Designing a minibinder against a hemerythrin-like domain-containing protein

The target, a hemerythrin-like domain-containing protein, has this sequence: MERKMMPVAPLMIEHRLIERMIKAISNELTHIETTGEINPGFVDMAVDFIRTYTDHCHHGKEEEILFRDLQDKPLSEDLRVTLNELIEEHRKGRQMVAELVAAKEEYIRGRRESVSRIVACMRYLVDFYPVHIEKEDQHFFLPCMRYFTQDEKDAMLQEEYDFDRNLVHDKYRTIVENVEGATAGKKA

The 92-residue binder starts from this sequence: QERNRELRELIRELAEKIERKEFDIPDIREQLRELIELFGARIGDDGDPSDLSEAIEELEELFEELENADEDQADDVLDELYAILIIIEAAI

Computed backbone of the complex, before any changes:
């Protein structure tokens, strides 16, 4: 007798680790506000976590599997509005991480005014992700499951496992292709 | 309400111990037993037990599996317990 997990369970589990990283970012933000010093290594680790784990892996499964399959369902008006909000929230999160990276690069170049931009970006992320996660966990994931048959849920769960298995290969394939493109441009 | 808040807090505490690997098996087993008893008391009060009754049955199955598991089996049981705790927390 094999117990089958709901497909939203892996997504909610991933939220728990994301929340731990957000707490770490919040603690670092307090340290920055006390000392005025930026740790670029911490920022790099936080950005890597958010871009890979939170966005590439977690939001990737949400968008390419769950949100894709919800498009064809007769969602209530409230759930349809929430779906659109979540999609836009993913985009906004990506934009804010890009702004954090840009501000960190200015800081490394010695531009002290970038400290306030780094703080603003980190503050935004610390405030943003808990609200985004609560919306999904408390108001969206479980109500959406009522629109799927058990067979559809099992297929979604299997796609999530396949997505995770391929993630490392897809990530590093893209890195190689980017390096190859940069090298080709330099042969002149 | 207050009972759901208390249940949520206990669930989160147990789930955090499992996630962080900050436990010993007897302690996890005892906290799971306490959680199962609290769910049993809540169902008697509310009278709408279907989703929670299924969850309690799964928790009871995992409690017995954990009691009988060797070291290798215990990790698999704890992974299943963690997933169920996450779902229950969101549902209540």
């Amino acid at each position: 007798m094999e117990r089958k997990m709901m497909p939203v369970a892996p997504l909610m589990i991933e939220h728990r680790l994301i929340e731990r990283m957000i707490k770490a970012i919040s603690n670092e933000l307090t340290h920055i506000e006390t000392t005025g010093e930026i740790n670029p290594g911490f920022v790099d680790m936080a950005v890597d976590f958010i871009r890979t784990y939170t966005d590439h892996c977690h939001h990737g499964k949400e968008e390419e599997i769950l949100f894709r399959d919800l498009q064809d369902k007769p969602l209530s008006e409230d759930l349809r509005v929430t779906l659109n909000e979540l999609i836009e929230e993913h985009r906004k999160g990506r934009q804010m991480v890009a702004e954090l990276v840009a501000a960190k690069e200015e800081y490394i170049r010695g531009r002290r005014e970038s400290v306030s931009r780094i703080v603003a970006c980190m503050r935004y992320l610390v405030d943003f992700y808990p609200v985004h996660i609560e919306k999904e966990d408390q108001h969206f994931f479980l109500p959406c499951m009522r629109y799927f048959t058990q067979d559809e849920k099992d297929a979604m769960l299997q796609e999530e496992y396949d997505f995770d298995r391929n993630l490392v290969h897809d990530k590093y394939r893209t890195i190689v292709e980017n390096v190859e493109g940069a090298t080709a441009g330099k042969k002149a | 309400q207050e009972r759901n808040r208390e249940l949520r807090e206990l669930i989160r505490e147990l789930a955090e111990k499992i996630e962080r690997k900050e436990f010993d098996i007897p302690d996890i087993r005892e906290q799971l037993r306490e959680l199962i008893e609290l769910f049993g008391a809540r169902i008697g009060d509310d009278g709408d037990p279907s989703d929670l009754s299924e969850a309690i049955e799964e928790l009871e199955e995992l409690f017995e599996e954990l009691e009988n598991a060797d070291e290798d089996q215990a990790d698999d049981v704890l992974d299943e317990l963690y997933a169920i705790l996450i779902i229950i927390e969101a549902a209540i």

The site combines a loop near the target's N terminus with neighboring helical surface. Initially, the binder's helix 4 lies against target M5, A9, M12, I13 and R16. Binder E61 and E65 on helix 3 and E80 on helix 4 form salt bridges with target R3, while binder E19 and R20 on helix 1 meet target R20.

Nothing here is measured in a lab: all structures and outcomes are computed. Each mutant is built on, and compared with, the best design so far, called the template. Replacements are always in the binder.

Is the predicted effect of E to R at position 65 on affinity positive, negative, or null? Negative. E65 pairs with target R3, and the mutant has no reliable placement on the target. Putting a positive charge opposite arginine probably turns attraction into repulsion. The template stays.

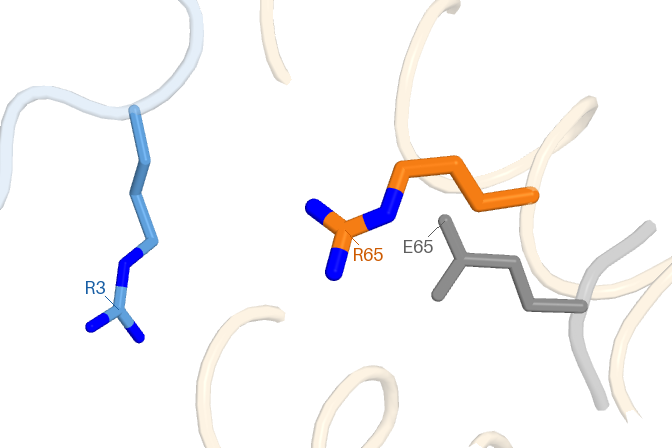
E to R at position 65 beside target R3, with the old side chain gray, the new one orange and target residues blue. The close-ups each come from a single predicted structure, whose polar contacts are dashed; the description keeps to bonds found in a majority of the models.

Would E to I at position 58, E to Q at 80 and A to L at 91 give a better predicted binder? No, an equivalent one. Binder I58 and L91 rest against target R3 and L142, which their predecessors only graze. However, position 80 loses its salt bridge to R3, and binder A90 leaves target M12. Gains and losses may cancel, and the template stays.

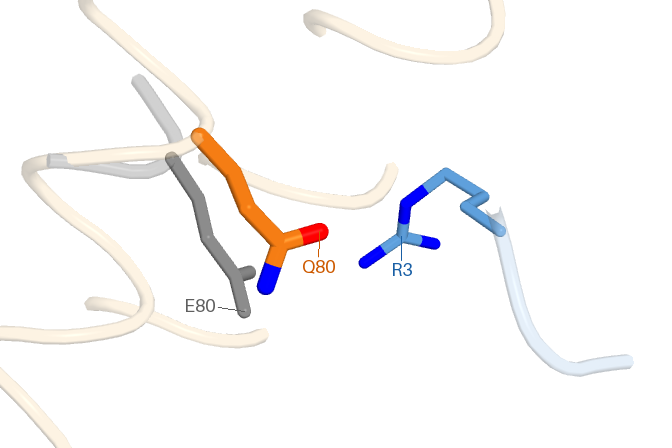
E to Q at position 80, with target R3.

How would you describe the modelled impact of D to Y at position 79 on binding? Positive, most likely. D79, on helix 4, has no lasting contact, whereas tyrosine lies against target M5 and I13. Covering these hydrophobic side chains with a ring apparently outweighs binder A90 losing target M12. This mutant becomes the template.

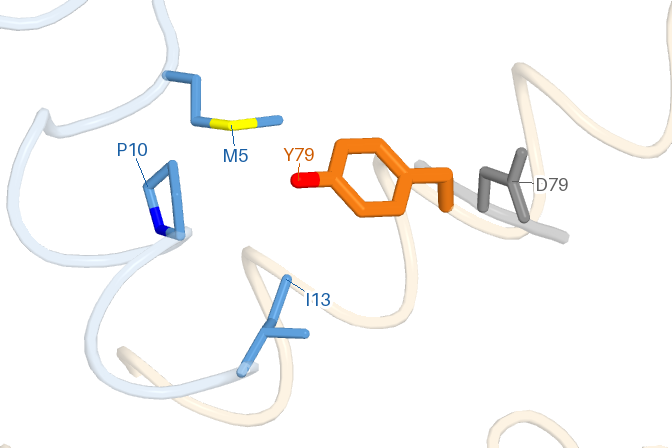
D to Y at position 79, with target M5, P10 and I13.

Is the expected effect of R to Y at position 20, E to N at 58 and A to V at 90 positive, negative, or null? Positive. Tyrosine lies against target R20, removing a meeting of like charges. Valine reaches target M12 and L142, which alanine only brushes, although binder I87 loses L142. Position 58 stays against target R3. Charge relief and fuller packing could both help, and all three replacements carry forward.

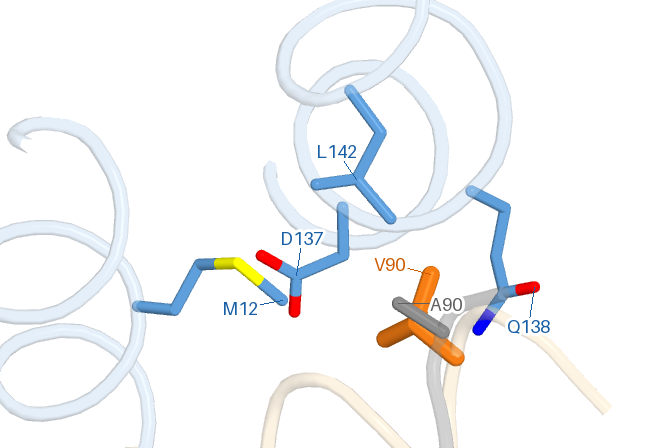
A to V at position 90, with target M12, D137, Q138 and L142.

Would L to I at position 62, E to H at 65 and Y to F at 79 improve predicted binding? No, it is far worse. Binder I62 still meets target R3, and F79 still covers target M5 and I13. Position 65 trades its salt bridge with R3 for a hydrogen bond, and binder I86 shifts from target I13 toward R16. The lost charge is a plausible cause, but is not isolated. The template stays.

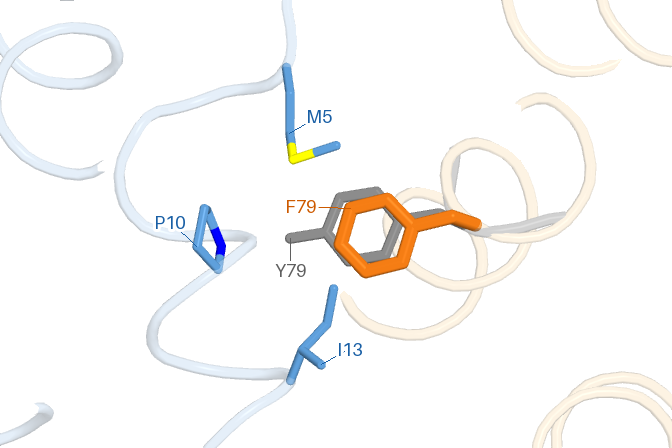
Y to F at position 79, with target M5, P10 and I13.

What impact on binding is predicted for Y to K at position 20, I to F at 86 and I to V at 87? Strongly negative, most likely. In the template, these positions contact target R20, the M12 and I13 patch, and A9, respectively. The mutant finds no dependable pose. Lysine may repel R20, phenylalanine may crowd the patch, or both. Nothing is kept.

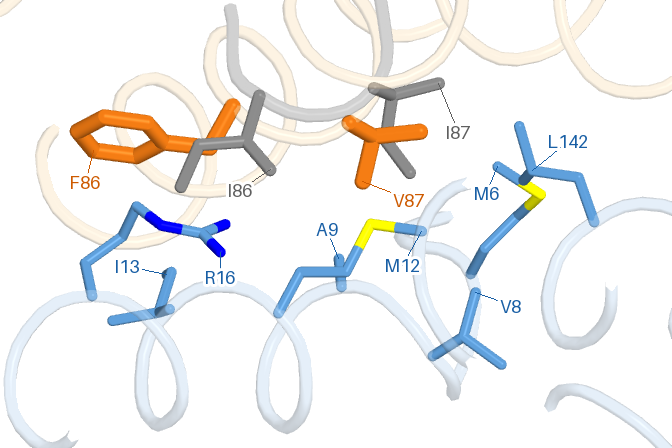
I to F at position 86 and I to V at 87, with target A9, M12, I13 and R16.

Is the computed effect of E to R at position 19 on affinity positive, negative, or null? Strongly negative. E19 lies against target R20, and with arginine there the binder cannot be placed with confidence. Repulsion from target R20 and nearby R16 is the likely reason. The template stays.

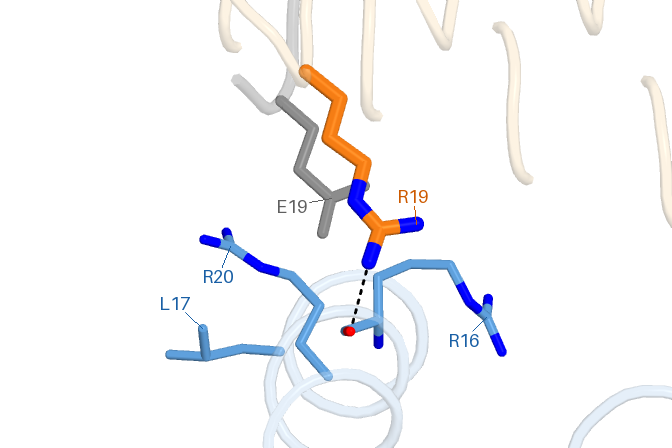
E to R at position 19, with target R16, L17 and R20.

Would ordering E to I at position 80 give a better predicted binder? No, a worse one. The salt bridge to target R3 disappears, and isoleucine only skims target M5. Binder I87 gains target L142, apparently too little to compensate. Since the earlier Q80 mutant holds level, polarity may matter more here than charge. The template stays.

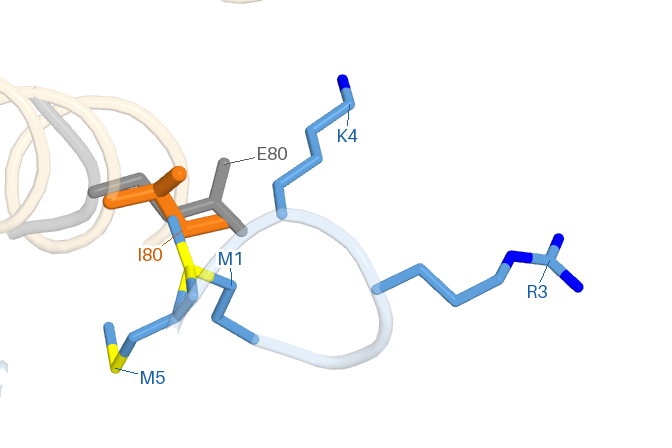
E to I at position 80, with target R3, K4 and M5.

How would you describe the modelled impact of E to H at position 19, E to Q at 80 and Y to H at 82? Very negative, most likely. The original residues contact target R20, R3 and I13, respectively, and the mutant has no convincing pose. Disturbing separate parts of the interface together may be too much. The template stays.

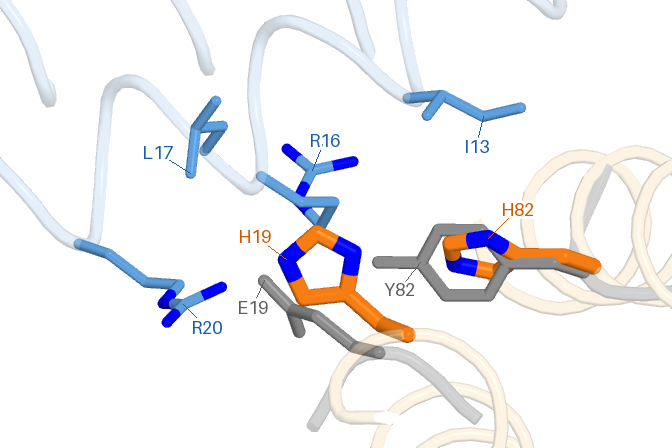
E to H at position 19 and Y to H at 82, with target I13, R16 and R20.

Is the predicted effect of E to Y at position 61, L to M at 62 and Y to K at 82 positive, negative, or null? Negative. Binder Y61 touches target R3 without a salt bridge, M62 loses contact, and K82 still meets target I13. Binder E65 and E80 also lose their bridges to R3, which a new hydrogen bond from binder N58 probably cannot offset. None is kept.

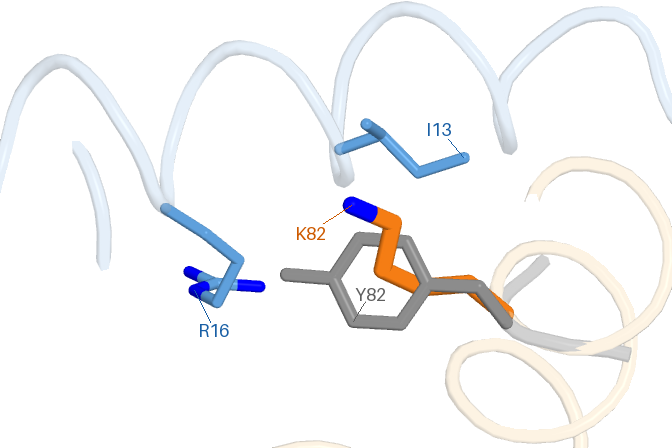
Y to K at position 82, with target I13 and R16.

Would S to A at position 53, N to H at 58 and Y to H at 82 give a better predicted binder? No, an equivalent one. Position 53 makes no steady contact either way, and the histidines preserve contact with target R3 and I13. Extra packing by binder E61 on R3 and I87 on target L142 brings no evident benefit. The template stays.

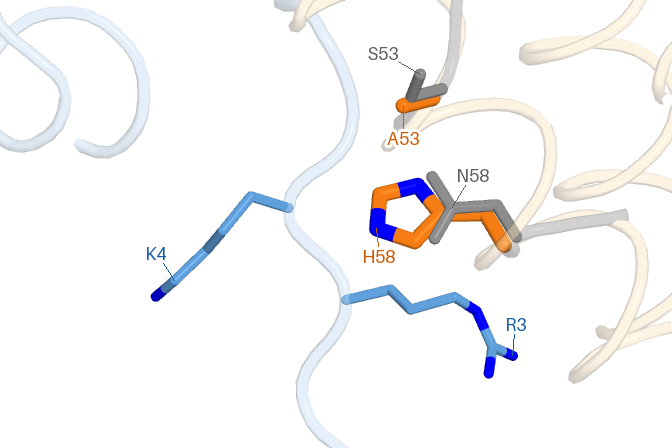
N to H at position 58 and S to A at 53, with target R3 and K4.

What impact on binding is expected from Q to S at position 1, E to Q at 80 and I to L at 86? Positive, most likely. Position 1 stays out of the interface. Binder Q80 swaps the salt bridge with target R3 for a hydrogen bond and touches target M5. L86 keeps target M12 and I13 and adds R16. Binder I87 gains target L142 while V90 loses M12. Leucine's different branching may fit better, though the credit cannot be divided. This is the new template.

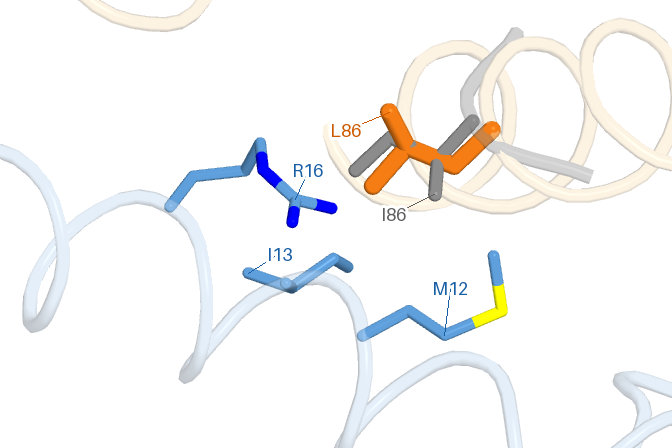
I to L at position 86, with target M12, I13 and R16.

Is the computed effect of Y to E at position 82, A to R at 83 and L to F at 86 positive, negative, or null? Strongly negative. The template residues cover target I13, M5 and the M12 to R16 stretch, respectively, and no trustworthy pose survives. Charge and bulk probably suit this largely hydrophobic surface poorly. The template stays.

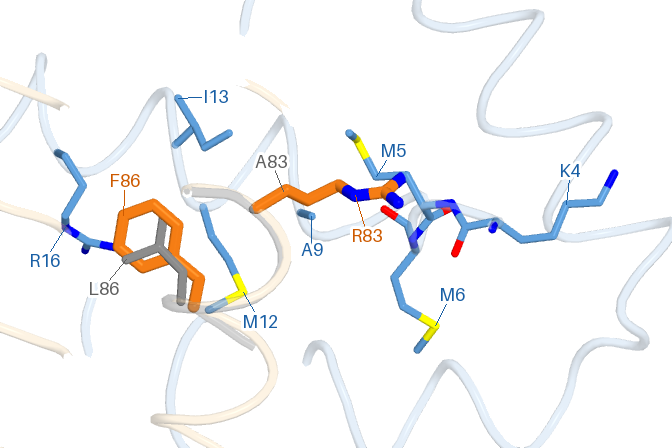
A to R at position 83 and L to F at 86, laid onto the template's pose, with target M5, M12, I13 and R16.

Would P to S at position 49, A to G at 83 and I to N at 84 give a better predicted binder? Yes, a better one. Position 84, previously without steady contact, hydrogen bonds to the backbone of target K4. Glycine only grazes target M5, where alanine packs, and S49, in a binder loop, brushes target R146. Binder D51 gains target M6 and L142 and a salt bridge with R146, while N58 and E61 release target R3 and E19 stops packing against target R20. The replacements may together let the binder reseat, and all carry forward.

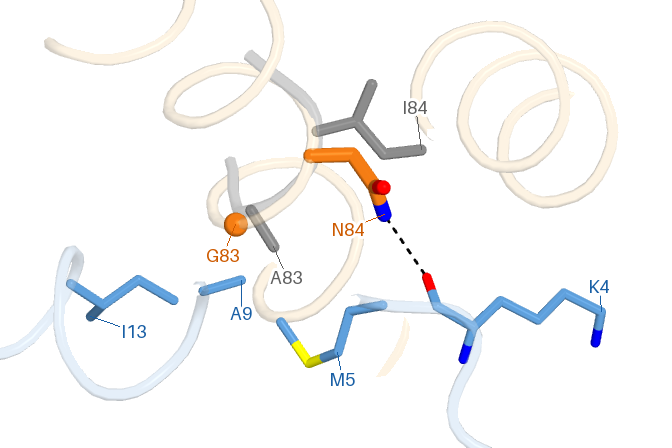
A to G at position 83 and I to N at 84, with target K4, M5, A9 and I13.

How would you describe the modelled impact of E to H at position 19, D to R at 75 and I to V at 87? Negligible, most likely. Histidine exchanges a salt bridge with target R20 for a hydrogen bond and packing against R16 and R20. Position 75 remains unengaged. Valine keeps target L142 but loses M6, A9 and M12, and binder Y79 loses target R3. New contacts from binder N84 to target M5 and V90 to M12 may compensate. The template stays.

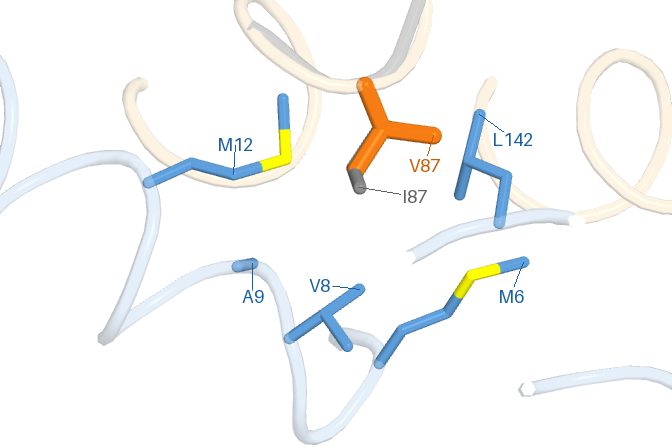
I to V at position 87, with target M6, A9, M12 and L142.

Is the predicted effect of E to H at position 19 alone positive, negative, or null? Null. Histidine again hydrogen bonds to target R20 and lies against R16 and R20, while binder I87 loses target M12. These contacts seem to substitute for the salt bridge, so a negative charge looks optional here. The template stays.

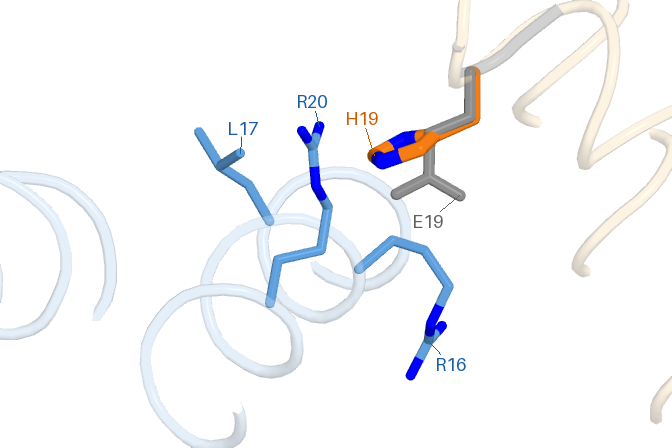
E to H at position 19, with target R16, L17 and R20.

Would E to D at position 19, D to S at 76 and L to Y at 86 give a better predicted binder? No, a far worse one. D19 preserves the salt bridge with target R20, but position 76 loses its bridge to target R3. Tyrosine keeps target R16 while abandoning M12 and I13. Binder Y79 and Q80 also leave R3, though N84 gains target M5. Losses at the loop and the hydrophobic patch could both contribute. Nothing is kept.

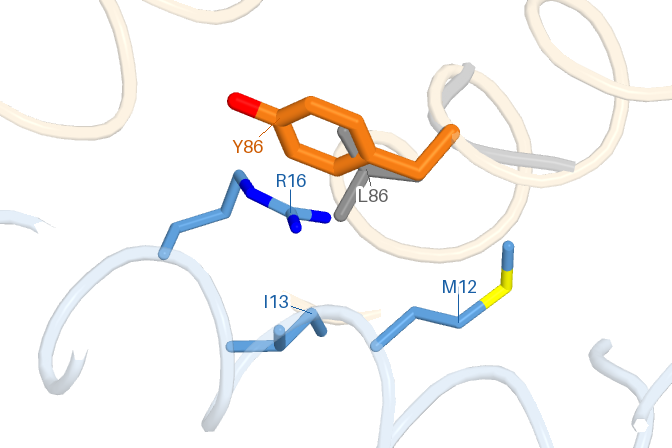
L to Y at position 86, with target M12, I13 and R16.

The best design is the template that introduces S49, G83 and N84. It is confidently placed and predicted to bind far better than the start. Its sequence is: SERNRELRELIRELAEKIEYKEFDIPDIREQLRELIELFGARIGDDGDSSDLSEAIENLEELFEELENADEDQADDVLYQLYGNLLIIEVAI

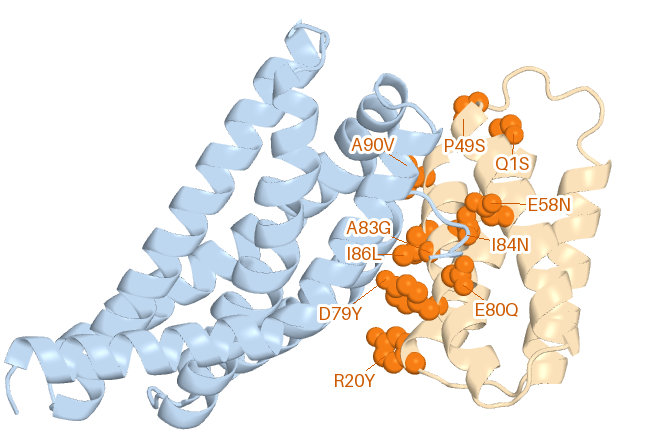
The final complex, with the target pale blue, the binder pale orange and side chains that differ from the start as orange spheres.

The predictions favor a hydrophobic face on binder helix 4: tyrosine at 79 over target M5 and I13, a ring at 82 against I13, and aliphatic side chains at 86, 87 and 90 across M12 and L142. Position 79 has the clearest support, since its replacement helps alone.

Around that face, they favor acidic or neutral partners for the target's positive charges. In the best design, binder D76, E65, D51 and E54 pair with target R3, K4, R146 and K153, respectively. Binder N58, Q80 and N84 hydrogen bond to the backbone of target K4, with little G83 alongside. Target R20 accepts glutamate or histidine at binder position 19, next to tyrosine at 20.

The predictions argue against arginine at binder position 19 or 65 and isoleucine at 80. Aromatic rings at 86 also look risky: every mutant carrying one fares far worse, although each has other replacements too.